# An antibody Fv against a putative chaperone

The starting design was an antibody Fv that sat across a helical stretch of a putative chaperone and the loop following it. All structures and binding outcomes described here were computed, and none was measured.

Target: MGVLQGLTAMYAITIYYDGTRNFQNIRPEYVEPVKKLAGEEYEDTTILNALNKKYITQQEFDETMAYKEAAAAQPQA

Starting design: VH: QVQLVQSGAEVKKPGASVKVSCKASGYDLSELRIHWVRQAPGQGLEWMGYIKADEDMIKYNEKFRGKATMTSDTSASTAYMELSSLRSDDTAVYYCARPVTNPDQEDYWGQGTTVTVSS VL: DIVMTQSPSTLSASVGDRVTITCKASQDIEEELAWYQQKPGKAPKLLISDASSLQSGVPSRFSGSGSGTEFTLTISSLQPDDFATYFCQQKVTLKITFGQGTKLEIK

In silico complex, binder last:
């Protein structure tokens, strides 16, 4: 089975907003989809707050921001 | 360690309202996603919704929209749930909870608040 | 919405028995399932998360298994302290769904 979109969103919320999950205790196939979702959907301040609260590591923050930068580089209609 | 302490039991007449409190200690309430769950006598657990104050996130189970109103007072470290237009079938124990999603953390439940609605 | 269905609703057993409680989800929830124990007048107590992971302090006679839509809670040798009501709960969405409960009674 592929990844469940609802669970991807749940993991993103529980990692970045709540700190009740982390990237070490979710299924590995969700790790990149969750970072991509957060990078594309969340404000910079939300992602930075997750880093400051140590919900995510510096490396995970950098990878999330890379997804945000990639999304911002896409042409807007 | 998070502790959730709820207000005491309430007896109300039909048509009244009640406001149940849930005081958090050991953590910043505004950063907790507080869920409300009810349990009617002899029945199972029924999710009512959640509130996360620092993100202005409130979600209701559609069954309870218009019946329940969830708020918080972060300066008092207290979440509230108000039930309006009470009916006898609103008689239940009402829990606030911060459930966890993984085995590395403990979930936290208030002790429950019994609301009895009788004429 | 995800519907969780438990069976049986009531189970009578003796100390020392092996008991099994089943929970079925109306859709695929992978392993995002928890088991709770509740005694009268008390809040629910989390026993198992992620379908099979025991919480700290939970006796090893409790075990959980399953993925997708069908899950089981097993007590390998029932003790007097285990007579309670048991609930499953899906955790795949923020909209929490509980099973209706299984009351485990002394025979």
């Amino acid at each position: 089975m592929g990844v469940l979109q609802g669970l991807t969103a749940m993991y993103a919320i529980t990692i970045y907003y709540d700190g009740t999950r982390n990237f070490q205790n979710i299924r590995p196939e969700y790790v990149e989809p969750v970072k991509k979702l957060a990078g594309e959907e969340y404000e910079d301040t939300t992602i930075l707050n997750a880093l400051n609260k140590k919900y995510i590591t510096q490396q995970e923050f950098d990878e999330t921001m890379a997804y945000k930068e990639a999304a911002a580089a896409q042409p807007q209609a | 360690q998070v502790q959730l302490v709820q207000s005491g039991a309430e007896v109300k007449k039909p048509g009244a309202s009640v406001k149940v409190s849930c005081k958090a200690s050991g953590y910043d309430l505004s950063e907790l996603r507080i869920h409300w769950v009810r349990q009617a006598p002899g029945q199972g657990l029924e999710w009512m919704g959640y509130i996360k104050a620092d993100e202005d996130m409130i979600k209701y189970n559609e069954k309870f929209r218009g019946k329940a109103t969830m708020t918080s007072d972060t300066s008092a470290s207290t979440a509230y749930m108000e039930l309006s237009s009470l009916r006898s079938d609103d008689t239940a124990v009402y829990y606030c909870a911060r459930p966890v999603t993984n085995p590395d953390q403990e979930d936290y439940w208030g002790q429950g608040t019994t609301v009895t609605v009788s004429s | 919405d995800i519907v969780m269905t438990q069976s049986p609703s009531t189970l009578s057993a003796s100390v020392g028995d092996r008991v099994t409680i089943t929970c079925k989800a109306s859709q695929d929830i992978e392993e995002e399932l928890a088991w709770y124990q509740q005694k009268p007048g008390k809040a629910p107590k989390l026993l198992i998360s992620d379908a099979s992971s025991l919480q700290s302090g939970v006796p090893s006679r409790f075990s959980g298994s399953g993925s997708g839509t069908e899950f089981t809670l097993t007590i390998s040798s029932l003790q007097p302290d285990d007579f309670a009501t048991y609930f499953c709960q899906q955790k795949v969405t923020l909209k929490i769904t509980f099973g209706q409960g299984t009351k485990l009674e002394i025979k």

Numbering is sequential along each chain. Binder residues carry the prefix VH or VL, and unprefixed residues belong to the target.

VL covered a largely hydrophobic patch, with VL V92 against L7 and VL L94 against M10 and I13. VL E30 paired with R27, while VL E32 and VL D50 formed salt bridges with R21. CDR-H2 gathered around Y17, VH R33 paired with D18 and VH E31 with K53, and CDR-H3 hydrogen-bonded to the loop from G19 to R21.

## The R21 loop and the R27 edge

Round 1 combined VH N102T with VL E30W, and the variant was predicted to bind far worse. VH N102 had hydrogen-bonded to the T20 backbone, and VL E30 had engaged R27 and Y30. Threonine has less reach than asparagine, and tryptophan cannot form a salt bridge, but no reliable pose emerged to show which mattered.

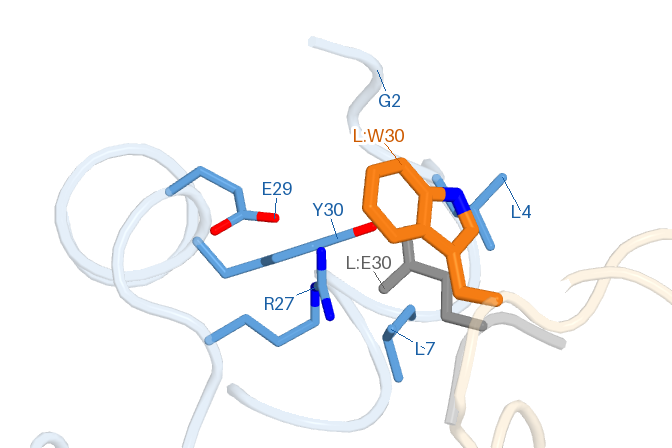
VL E30W is shown near L4, R27 and Y30, with the old side chain gray, the new one orange and target residues blue. Throughout, dashed lines are the polar contacts of just the one model drawn; only those that persist from model to model count as bonds in the text.

## Around Y17 and D18

VH E55V and VL V92W, in round 2, gave a design predicted to bind worse. VH V55 still lay against Y17, and VL W92 reached L4 as well as L7. Elsewhere, VH T101 lost its backbone hydrogen bond to R21, and VH N102 its packing there. The bulky indole may have shifted the fit, although its effect was not isolated.

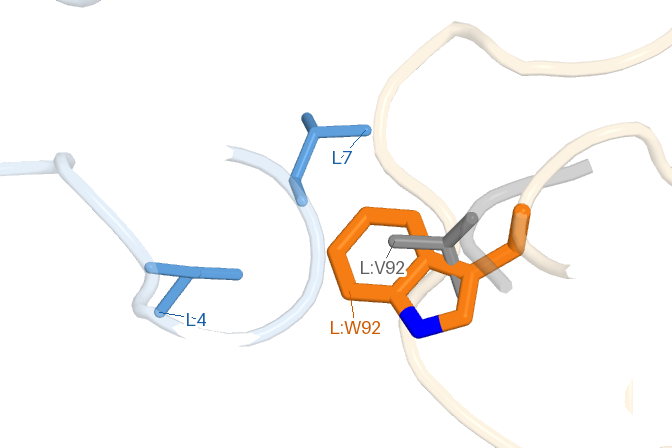
VL V92W is shown beside L4 and L7.

Round 3 brought VH E55A and VH P99L. This design was predicted to bind better and became the incumbent. VH A55 kept the Y17 contact, VH L99 grazed T20, and VH K52 gained a salt bridge with D18. Removing a nearby acid may have freed that lysine, yet valine had also removed it without that gain. The R21 contacts lost in round 2 were lost here too, so they hardly explained the earlier decline.

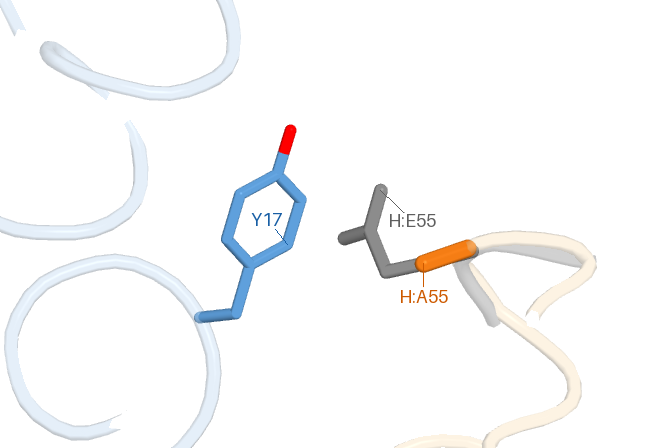
VH E55A is shown next to Y17.

With VH R33A and VH R98E, round 4 was predicted to bind about as well as the incumbent, which stayed. VH A33 still touched D18, but the salt bridges to that aspartate disappeared, and VH Y50 supplied a hydrogen bond instead. VH position 98 remained marginal at T20. The new bond may have offset the lost charge pairing.

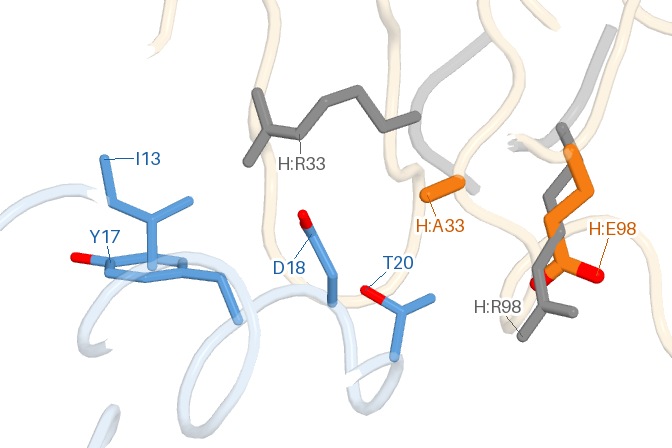
VH R33A and VH R98E are shown with I13, Y17, D18 and T20.

## CDR-H3 along T20 and R21

Round 5 paired VH M57F with VH N102T and was predicted to bind far worse. VH F57 retained Y17 and added I13, whereas VH T102 rested on R21 without the asparagine's hydrogen bond to the T20 backbone. Since round 1 shared the threonine, suspicion fell on that missing bond.

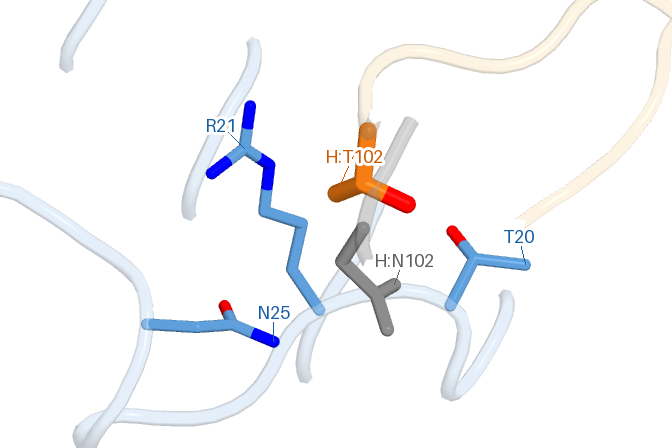
VH N102T is shown near T20, R21 and N25.

In round 6, VH T101D and VL V92A produced a design predicted to bind better, and both were carried forward. Where threonine had offered R21 a hydrogen bond, VH D101 made a salt bridge and a backbone hydrogen bond, and lay against T14 and R21. VL A92 exchanged packing on L7 for a hydrogen bond between the backbones. Charge complementarity and the closer approach allowed by a small side chain could each have contributed.

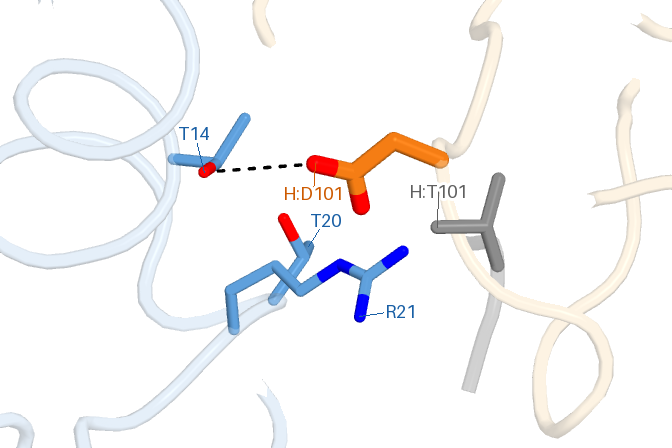
VH T101D is shown among T14, T20 and R21.

Round 7 joined VH D56N to the reversion VH D101T, and the result was predicted to bind worse. VH position 56 made no lasting contact in either form, while VH T101 kept only a hydrogen bond to R21. This suggested that the aspartate had been useful, though a salt bridge between VH D54 and K53 also vanished.

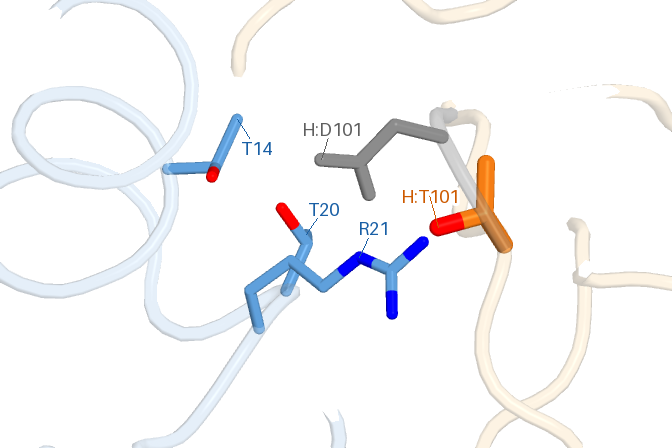
VH D101T is shown with T14, T20 and R21.

VH N102R and VL D50S left predicted binding essentially unchanged in round 8 and were not kept. VH R102 preserved the hydrogen bond to the T20 backbone and lay along T20 and R21, while VL S50 gave up the salt bridge to R21. Either that bridge was dispensable or the arginine's added packing compensated for it.

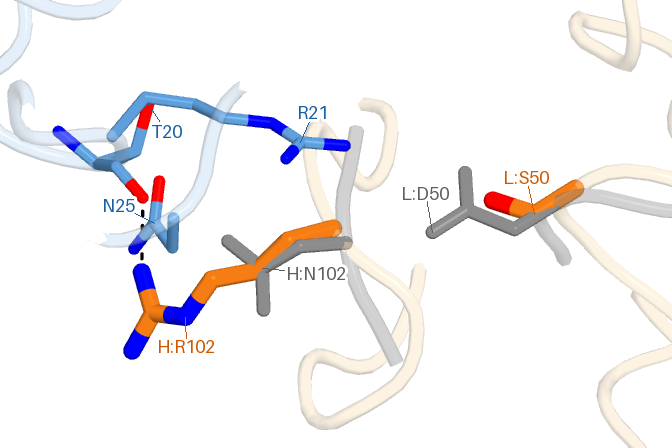
VH N102R and VL D50S are shown near T20, R21 and N25.

## The helix from L7 to D18

Round 9 introduced VH K52D and VL T93S, a combination predicted to bind far worse. VH K52 had rested against Y17 and D18, while VL T93 had only brushed G6 and M10. The variant could not be placed with confidence. Repulsion between the new aspartate and D18 seemed a likelier cause than the conservative VL substitution.

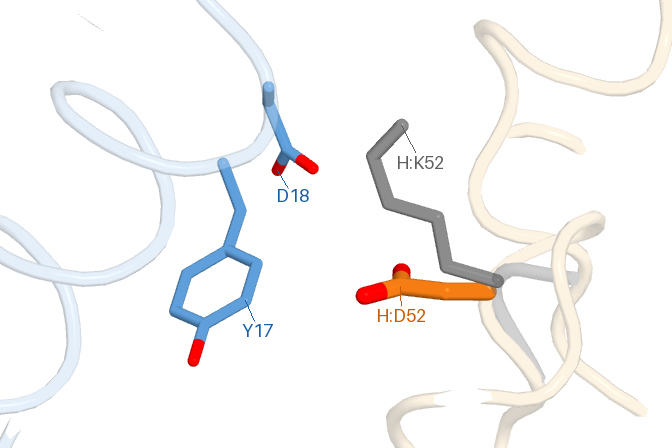
VH K52D is shown beside Y17 and D18, with the variant laid onto the earlier design's pose.

The design of round 10, carrying VH D101Y and VL I29M, was predicted to bind much like the incumbent, which was retained. VH Y101 lost the R21 salt bridge but spread across M10, T14, T20 and R21, with backbone hydrogen bonds to T20 and R21. VL M29 lost a faint contact with L4. Broad aromatic packing apparently could stand in for charge pairing.

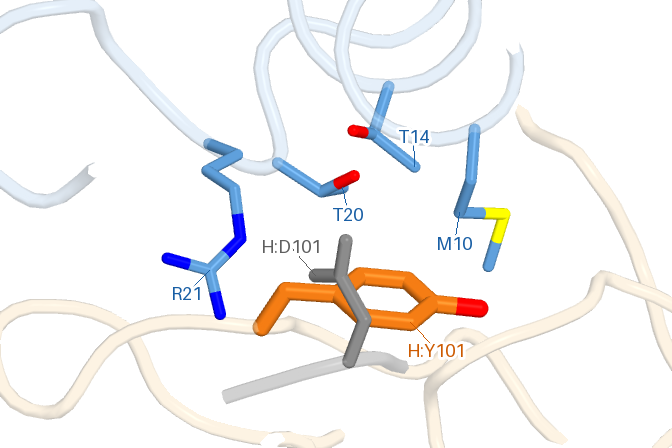
VH D101Y is shown among M10, T14, T20 and R21.

Round 11 tested VH Q105K with VL L94V, with no appreciable change in predicted binding, and neither was adopted. VH K105 only skimmed T20, where glutamine had packed. The shorter VL V94 held M10 but released A9 and I13, suggesting that these outer contacts contributed little.

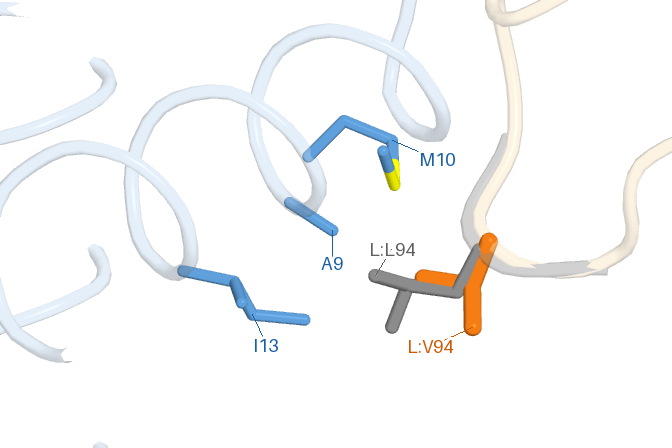
VL L94V is shown beside A9, M10 and I13.

After VH P103A and VL K91A in round 12, the design was predicted to bind better and replaced the incumbent. The contacts did not explain this: VH position 103 had no persistent target partner, and VL position 91 grazed L7 and M10 before and after. Greater loop freedom, or removal of a charge near hydrophobic residues, may have helped.

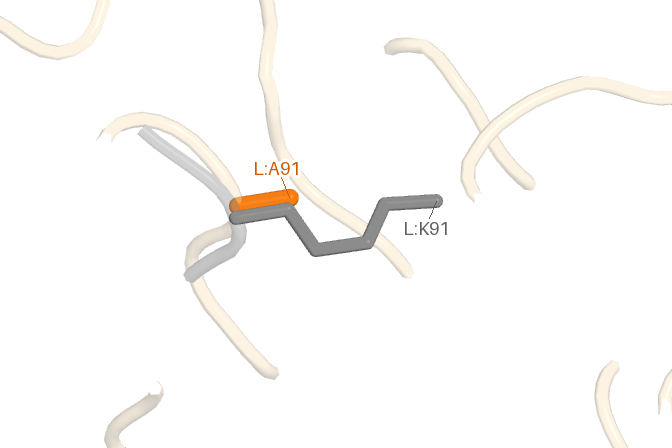
VL K91A is shown with no target residue close enough to be drawn.

Round 13 combined VH R33F and VH D101N, and the variant was predicted to bind far worse. VH F33 lay against I13, Y17 and D18 but could not pair with the acid. VH N101 kept the backbone hydrogen bond to R21 while losing the salt bridge and packing. Each charge had been removed without evident cost before, in rounds 4 and 10, so the cause may have been their joint loss or these particular replacements.

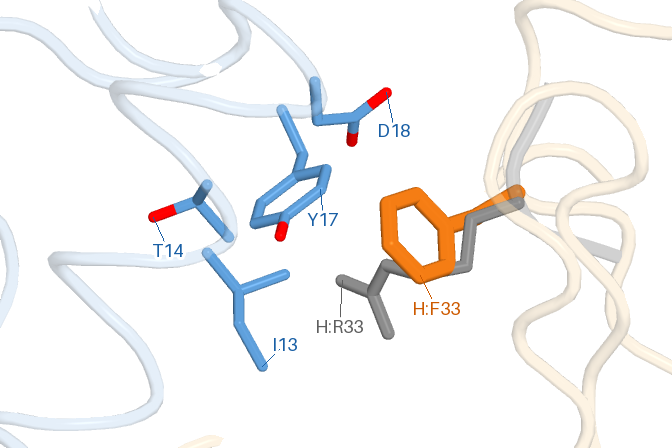
VH R33F is shown with I13, T14, Y17 and D18.

## CDR-L1 facing R27 and R21

VH D101T returned in round 14 alongside VL E30Y, giving a design predicted to bind far worse. VH T101 hydrogen-bonded to R21 without a salt bridge. VL Y30 still covered L4, R27 and Y30, but lost the ionic link to R27 and the hydrogen bond to the target's Y30. The decline exceeded that of round 7, hinting that packing alone could not replace this glutamate.

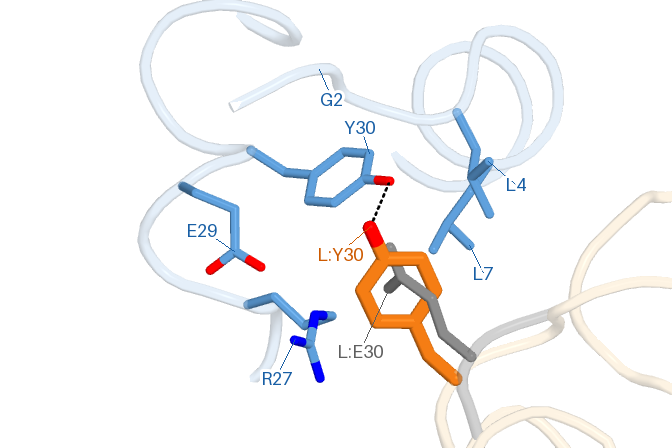
VL E30Y is shown near L4, R27 and Y30.

For round 15 the substitutions were VL E32F and VL L94W, and predicted binding was far worse. VL E32 had touched L7, hydrogen-bonded to Y11 and paired with R21, while VL L94 had fitted against A9, M10 and I13. No trustworthy pose was obtained, leaving both lost polar interactions and crowding by the rings as possible causes.

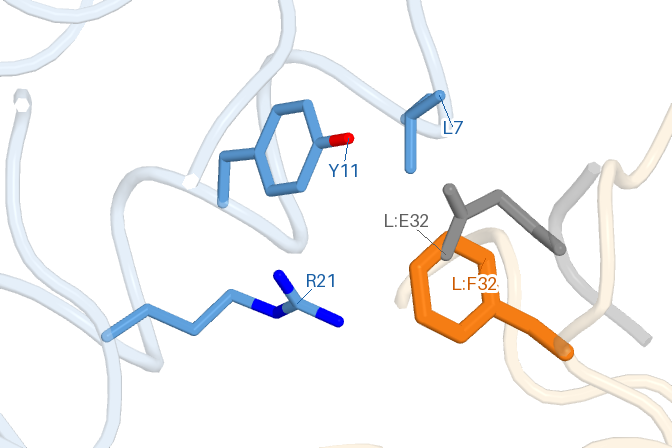
VL E32F is shown with L7, Y11 and R21.

## Contacts at L7, D18 and T20

Round 16, with VH N102T and VL A92I, was predicted to bind far worse. The original residues had hydrogen-bonded to the backbones of T20 and L7, respectively, and the variant's placement was uncertain. Branched isoleucine might obstruct the approach to L7, but every design containing VH N102T had fared badly, so the threonine may have sufficed.

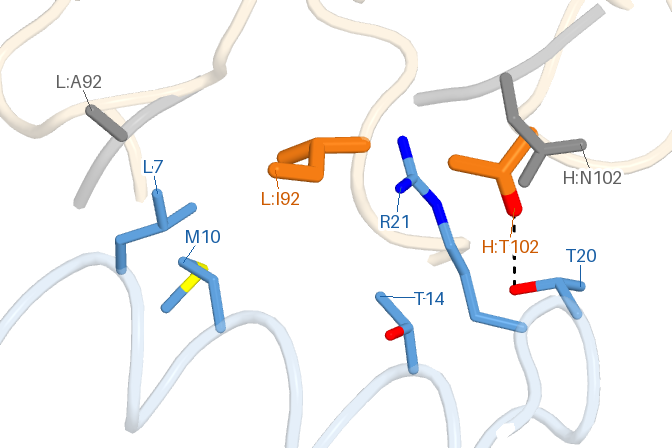
VH N102T and VL A92I are shown with L7, M10, T14, T20 and R21.

In round 17, VH R33T and VL I29P yielded a variant predicted to bind far worse. VH R33 had lain against I13 and paired with D18, while VL I29 had scarcely reached L4. There was no dependable pose to interpret. Because alanine had been tolerated at VH position 33 in round 4, distortion of CDR-L1 by proline, next to VL E30, was a plausible alternative to the lost salt bridge.

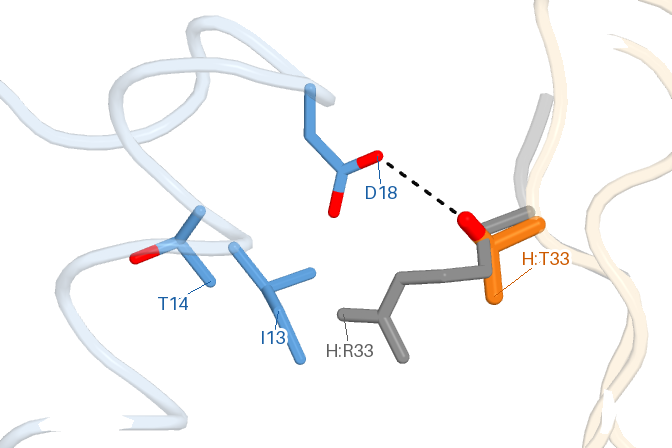
VH R33T is shown near I13, T14 and D18.

## The whole interface

The best design was the incumbent from round 12, predicted to bind far better than the start, with a confidently modelled interface. It carried E55A, P99L, T101D and P103A in VH, and K91A and V92A in VL.

Final design: VH: QVQLVQSGAEVKKPGASVKVSCKASGYDLSELRIHWVRQAPGQGLEWMGYIKADADMIKYNEKFRGKATMTSDTSASTAYMELSSLRSDDTAVYYCARLVDNADQEDYWGQGTTVTVSS VL: DIVMTQSPSTLSASVGDRVTITCKASQDIEEELAWYQQKPGKAPKLLISDASSLQSGVPSRFSGSGSGTEFTLTISSLQPDDFATYFCQQAATLKITFGQGTKLEIK

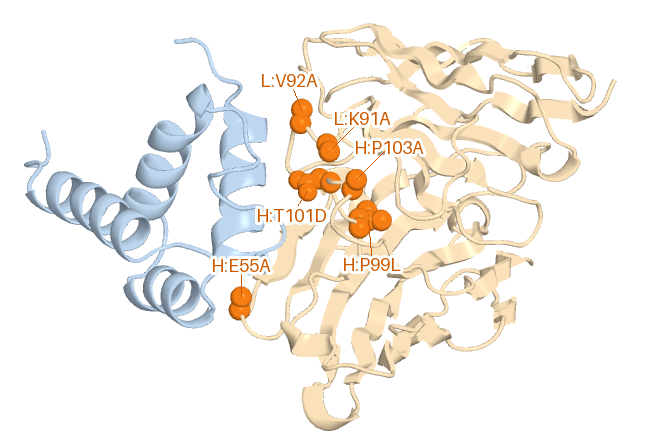
The final complex is shown with the target pale blue, the binder pale orange and side chains that differ from the start as orange spheres.

The predictions favored acidic side chains facing the target's arginines: VH D101 and VL E32 at R21, and VL E30 at R27. Tyrosine appeared workable at VH position 101, and VL D50 seemed replaceable. Near Y17 and D18, they favored keeping VH K52 and VH R33, although the arginine was not indispensable, with VH A55 and VH M57 providing nonpolar contact to Y17.

They also favored residues that could hydrogen-bond to the target's backbone: asparagine or arginine at VH position 102 for T20, and a small alanine at VL position 92, whose own backbone met L7. A modest aliphatic side chain at VL position 94 suited M10.

Because substitutions came in pairs, these assignments remain inferences. On that footing, the predictions argued against threonine at VH position 102, an acid at VH position 52, small neutral replacements for VH D101, bulk at VL position 92, proline at VL position 29, and aromatic rings in place of the CDR-L1 glutamates that met R21 and R27.